Interviewer: What surface does this nanobody cover on its target, putative VP5?

Designer: A largely hydrophobic patch of helix, strand and loop, with two aspartates alongside. Every structure and outcome here is computed, with no binding measurements behind it.

Interviewer: The target sequence is: MKYGIYAIFDAVSGVFTAPTIDLADSAAARNFRKMCADAGSMVNFAPADFAIYRIGDFDVETGAITPLSPVMCVLRGSDVKGDENV

The starting nanobody is: QVQLVESGGGLVQPGGSLRLSCAASGFGFIEPFLRFLGWFRQAPGQGLEAVAAIRVYNGRTYYADSVKGRFTISRDNSKNTLYLQMNSLRAEDTAVYYCAAEAPSSSSPNGFETYWGQGTLVTVSS

A model of the two together, with the target as the first chain:
Amino acid sequence: MKYGIYAIFDAVSGVFTAPTIDLADSAAARNFRKMCADAGSMVNFAPADFAIYRIGDFDVETGAITPLSPVMCVLRGSDVKGDENV
Amino acid sequence: QVQLVESGGGLVQPGGSLRLSCAASGFGFIEPFLRFLGWFRQAPGQGLEAVAAIRVYNGRTYYADSVKGRFTISRDNSKNTLYLQMNSLRAEDTAVYYCAAEAPSSSSPNGFETYWGQGTLVTVSS
Repeated sequence: MKYGIYAIFDAVSGVFTAPTIDLADSAAARNFRKMCADAGSMVNFAPADFAIYRIGDFDVETGAITPLSPVMCVLRGSDVKGDENV
Repeated sequence: QVQLVESGGGLVQPGGSLRLSCAASGFGFIEPFLRFLGWFRQAPGQGLEAVAAIRVYNGRTYYADSVKGRFTISRDNSKNTLYLQMNSLRAEDTAVYYCAAEAPSSSSPNGFETYWGQGTLVTVSS
């Protein structure tokens, strides 16, 4: 069984956050949307600076980590704010 | 142990000014993994509101619309201190003000969390 390994890219600093694990891209995207929209988070001031990527897979039975090459952008913070148009 | 300690709150008349300070220990404000430093406030019976923030890497500042032009966020990295200069204060600015840092955390599932001070009360009243 494989989980996704996700990290948030900060385009201002040019680095990824420490990675986390989620069951699927849709779960990671939902959590990222919540972070960008959270009025109690300073990311809400500048969500366009951030994007969440899938960077690898984690095998829960073996503990194996397999990097993705290339890493895959799951959701951009600019798209979170832009979703309010329609 | 990350700690943030606010000071400078008090009673002030409408139109007055206050300067809040926040002293940090357990990390430096120039750490490359800090994303934001900022101020939040909570009025009685209200939710938490982000007031102002600094992007640590490039120093860009952000303000809530309700405080733009009246409040100025700044920092002194040599003193490890964050400031909020509050001018032209209004009754609706009455709140507990919290200093905040978004920093790495090994106890957070996302690897980052917001660290909070204890708060300082600002009362704007005739």

Numbering runs sequentially along each chain, without an antibody scheme. What does Phe36Gln in the nanobody's CDR1 do?

Designer: It underperforms the starting design badly in silico. Phe36 rests against target Met42, Val43 and Phe50, and with glutamine no reliable pose emerges. A polar amide is probably a poor partner for those greasy side chains.

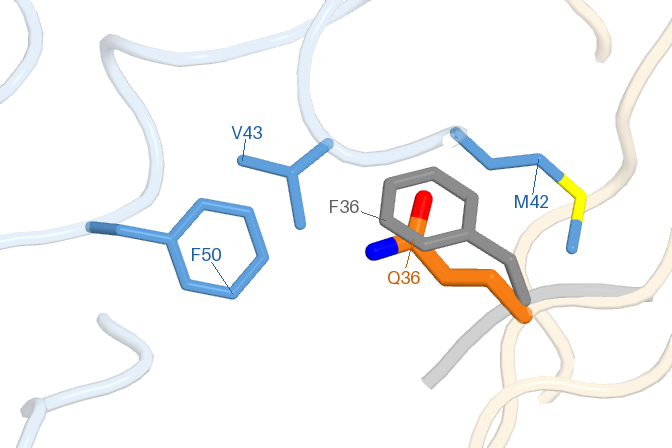
Phe36Gln near target Met42, Val43 and Phe50, overlaid on the earlier pose, with the old side chain gray, the new orange and target residues blue. Throughout, dashed lines are the polar contacts of just the one model drawn; only those that persist from model to model count as bonds in the text.

Interviewer: And Tyr62Leu in CDR2?

Designer: It comes out level, so the start remains the working design. Leucine keeps tyrosine's contacts with target Phe45 and Ala46, suggesting the ring is dispensable.

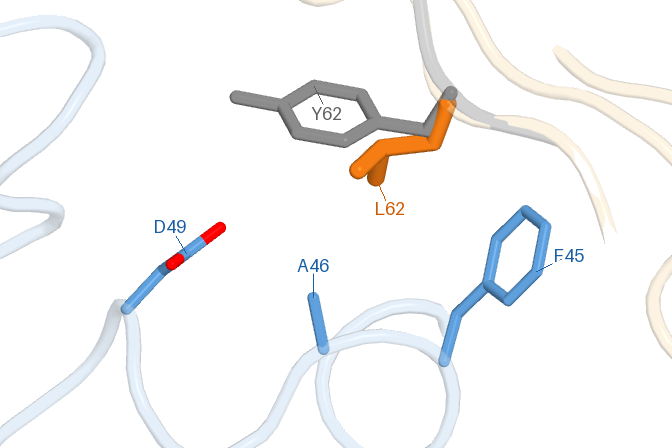
Tyr62Leu beside target Phe45, Ala46 and Asp49.

Interviewer: What about Phe36Val?

Designer: This candidate underperforms heavily and has no dependable pose. Valine is hydrophobic but short, so spanning target Met42, Val43 and Phe50 seems to take size as well.

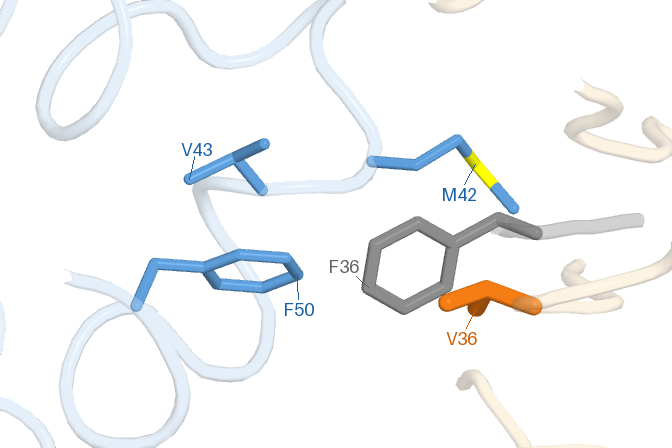
Phe36Val with target Met42, Val43 and Phe50.

Interviewer: How does Tyr62Met fare?

Designer: It roughly ties and is set aside. Methionine still meets target Phe45 and gives up Ala46 at no apparent cost.

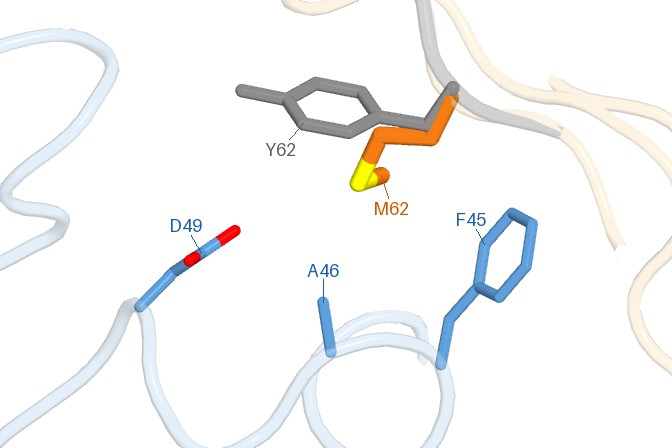
Tyr62Met near target Phe45, Ala46 and Asp49.

Interviewer: And Gly38Val in CDR1?

Designer: It underperforms by a wide margin. Gly38 only grazes target Met42, yet with valine the nanobody cannot be placed confidently. There may be no room for a side chain, or the backbone may need glycine.

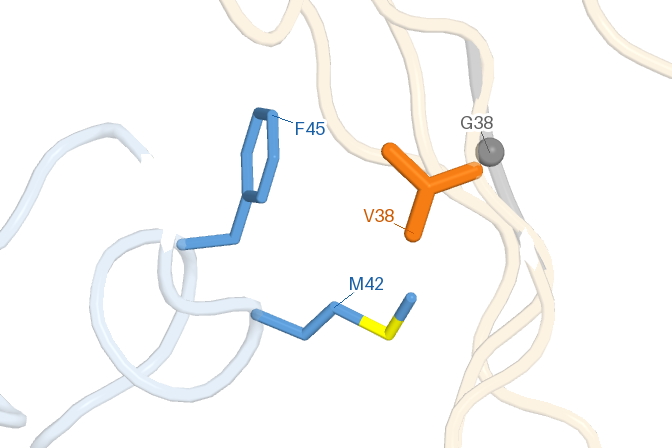
Gly38Val beside target Met42 and Phe45.

Interviewer: What comes of Glu102Leu in CDR3?

Designer: It outperforms the start in silico and becomes the working design. Both side chains only brush target Met42 and Val43, so the benefit may lie in removing a charge beside nonpolar surface. Elsewhere, binder Arg35 leaves target Phe50 for a salt bridge with Asp10, while binder Phe112 picks up Phe50.

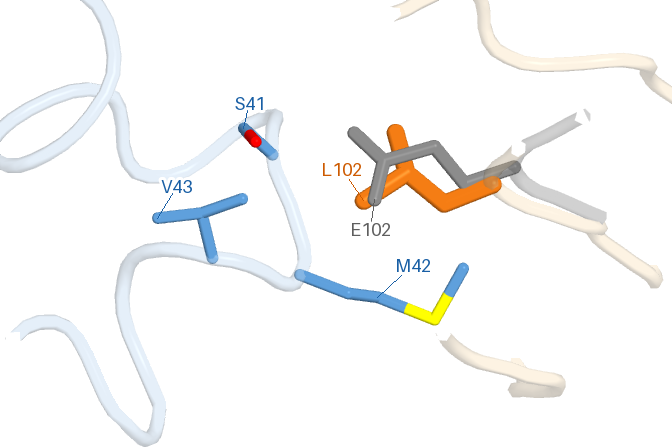
Glu102Leu with target Ser41, Met42 and Val43.

Interviewer: Suppose Ala53Phe in CDR2 comes with Asn110Leu in CDR3?

Designer: The pair greatly underperforms the working design, leaving no trustworthy pose. Ala53 sits against target Met42 and Phe45, and Asn110 against target Met35. A ring could overcrowd alanine's spot, but either substitution might be responsible.

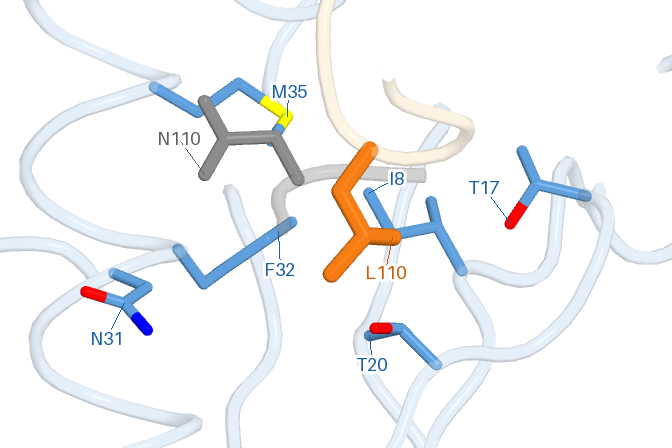
Asn110Leu among target residues including Thr17, Thr20 and Met35.

Interviewer: What does Arg35Gln in CDR1 do?

Designer: It makes little difference, and arginine stays. The salt bridge to target Asp10 gives way to contact with Phe50, apparently an even trade.

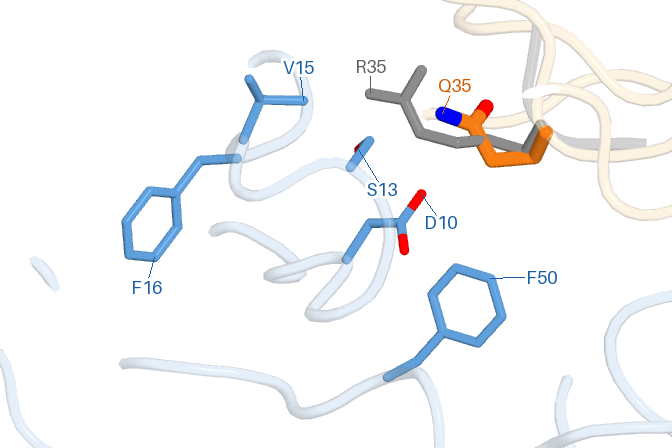
Arg35Gln near target Asp10, Ser13 and Phe50.

Interviewer: And Phe36Leu together with Gly38Val?

Designer: That candidate underperforms severely, with no credible placement over target Met42, Val43 and Phe50. Gly38Val alone is already damaging in the starting design, so leucine at 36 cannot be judged separately.

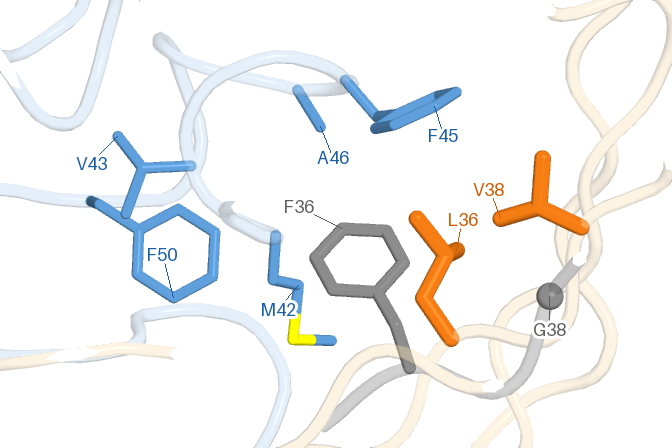
Phe36Leu and Gly38Val with target Met42, Val43, Phe45 and Phe50.

Interviewer: How about Leu102Tyr?

Designer: It underperforms sharply in silico. Tyrosine presses on target Met42 and Val43, which leucine merely skims, but binder Ala53 loses Met42. The bulky ring may disturb the neighboring fit, so extra contact need not help.

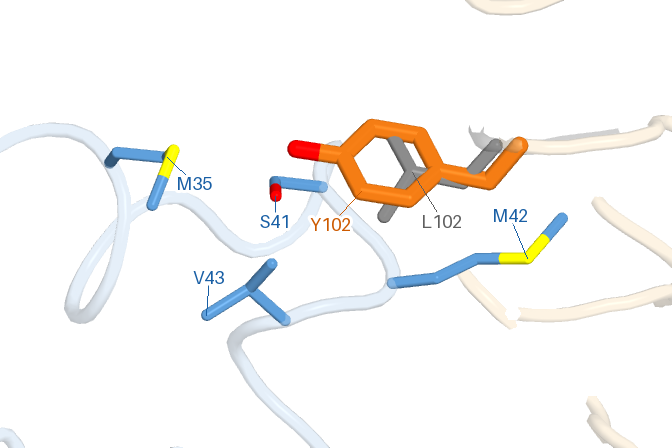
Leu102Tyr beside target Met35, Ser41, Met42 and Val43.

Interviewer: What happens with Ser106Leu and Phe112Val, both in CDR3?

Designer: Together they match the working design and are not kept. Serine hardly reaches the target, whereas leucine lies against its Tyr6, Ala7, Ile8, Thr20 and Ile52. Valine retains target Met35 but loses phenylalanine's contacts with Ile8, Thr17, Val43 and Phe50. A gain and a loss may be cancelling.

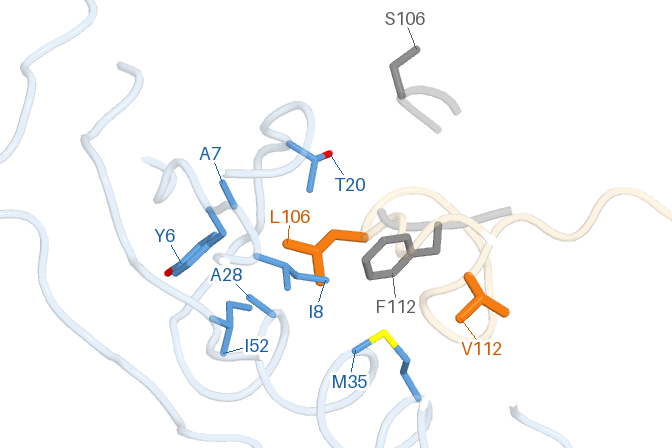
Ser106Leu and Phe112Val among target residues including Tyr6, Ile8, Thr20 and Met35.

Interviewer: And Tyr62Met, now with Leu102 present?

Designer: Again it draws level, so tyrosine stays. Methionine holds target Phe45 and loses Ala46, while binder Arg60 gains a salt bridge to target Asp49 without net benefit.

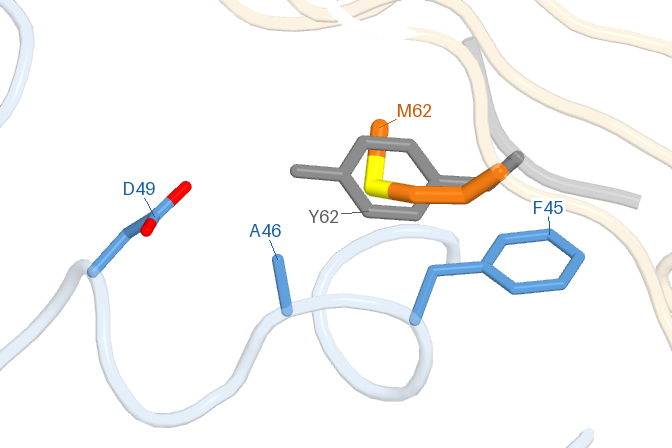
Tyr62Met with target Phe45, Ala46 and Asp49.

Interviewer: What about Leu37Phe in CDR1?

Designer: The result is essentially unchanged, and leucine remains. Either residue makes only glancing contact with target Met42, so the ring probably has little to engage.

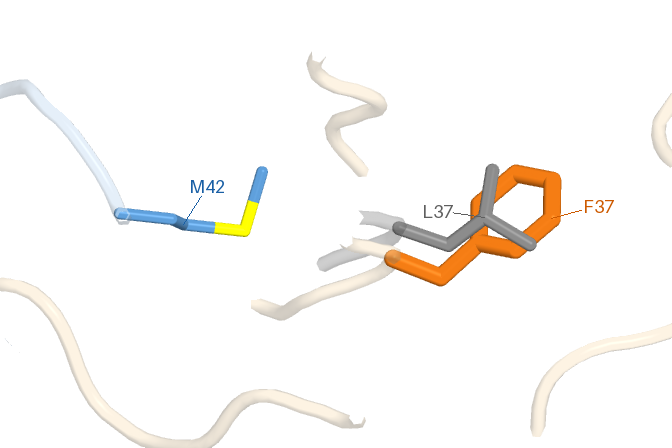
Leu37Phe near target Met42.

Interviewer: How does Tyr57Lys in CDR2 do?

Designer: It outperforms the working design in silico and is carried forward. Lysine keeps target Val12 but releases Ser13, which binder Arg35 now touches and hydrogen-bonds. Removing the ring may make room for that, and positive charge may suit the area around target Asp10. Binder Phe112 meanwhile loses target Val43.

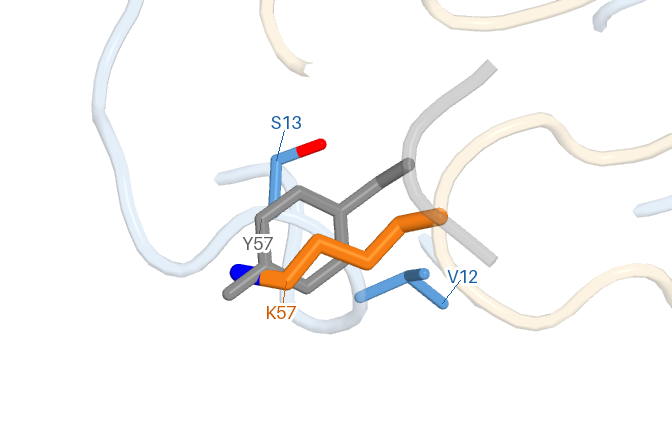
Tyr57Lys beside target Val12 and Ser13.

Interviewer: And Pro109Ser with Asn110Gly in CDR3?

Designer: This candidate outperforms the working design and takes its place. Position 109 stays at the fringe of target Thr20, while glycine gives up asparagine's contact with target Met35 and only skirts Ala18 and Thr20. Binder Phe112 regains target Val43. A more flexible loop might settle better, though neither substitution can take the credit alone.

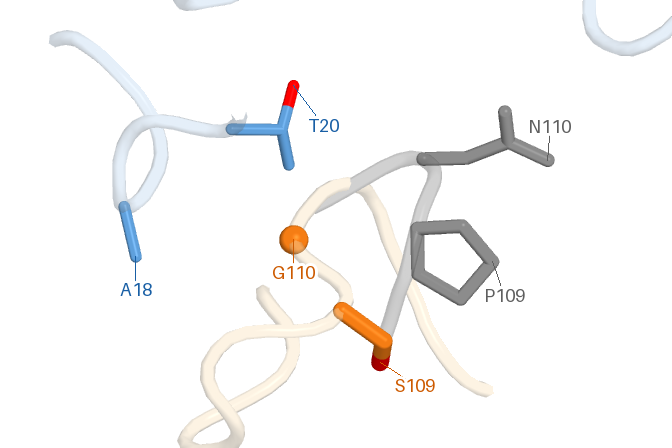
Pro109Ser and Asn110Gly near target Ala18 and Thr20.

Interviewer: What of Ala101Asn with Gly110Asn, also in CDR3?

Designer: They underperform and are dropped. Position 101 scarcely meets target Met42 either way. Asn110 recovers target Met35, and binder Phe112 loses target Val43 again. That fits a preference for glycine at 110, but Ala101Asn could equally be the cause.

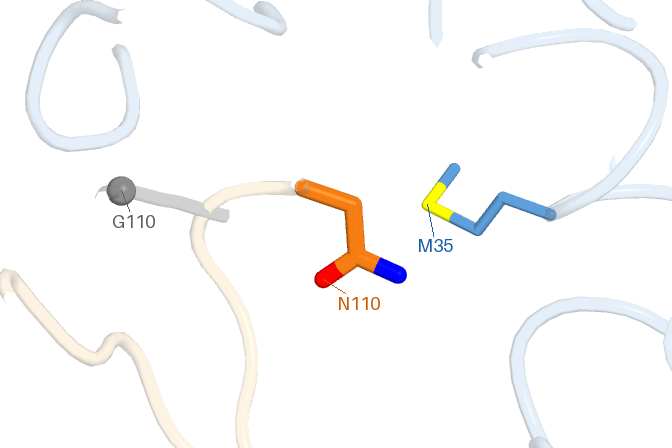
Gly110Asn beside target Met35.

Interviewer: Which design is best overall?

Designer: The one carrying Tyr57Lys, Glu102Leu, Pro109Ser and Asn110Gly. It far outperforms the start in silico, and its interface is predicted with moderate confidence.

Its sequence is: QVQLVESGGGLVQPGGSLRLSCAASGFGFIEPFLRFLGWFRQAPGQGLEAVAAIRVKNGRTYYADSVKGRFTISRDNSKNTLYLQMNSLRAEDTAVYYCAALAPSSSSSGGFETYWGQGTLVTVSS

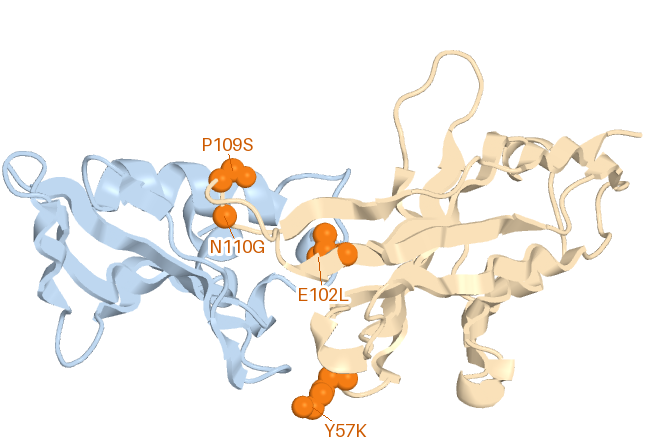
The whole final complex, with the target pale blue, the binder pale orange and side chains that differ from the start as orange spheres.

Interviewer: So what does this target want from a binder?

Designer: The predictions favor hydrophobic cover over target Met42, Val43, Phe45 and Phe50. Binder Phe36 is central, joined by Phe112, Ala53 and the unvaried framework residues Phe40 and Ala50. At binder position 102, leucine does better than charged glutamate or bulky tyrosine, while position 62 accepts tyrosine, leucine or methionine.

Around target Asp10 and Asp49, the favored design is positively charged, with salt bridges from binder Arg55 and the replaceable Arg35, and lysine at 57. In CDR3, the predictions prefer Ser109 and Gly110 as a pair. They argue against glutamine or valine at 36, valine in place of Gly38, and the combinations Ala53Phe with Asn110Leu and Ala101Asn with Gly110Asn.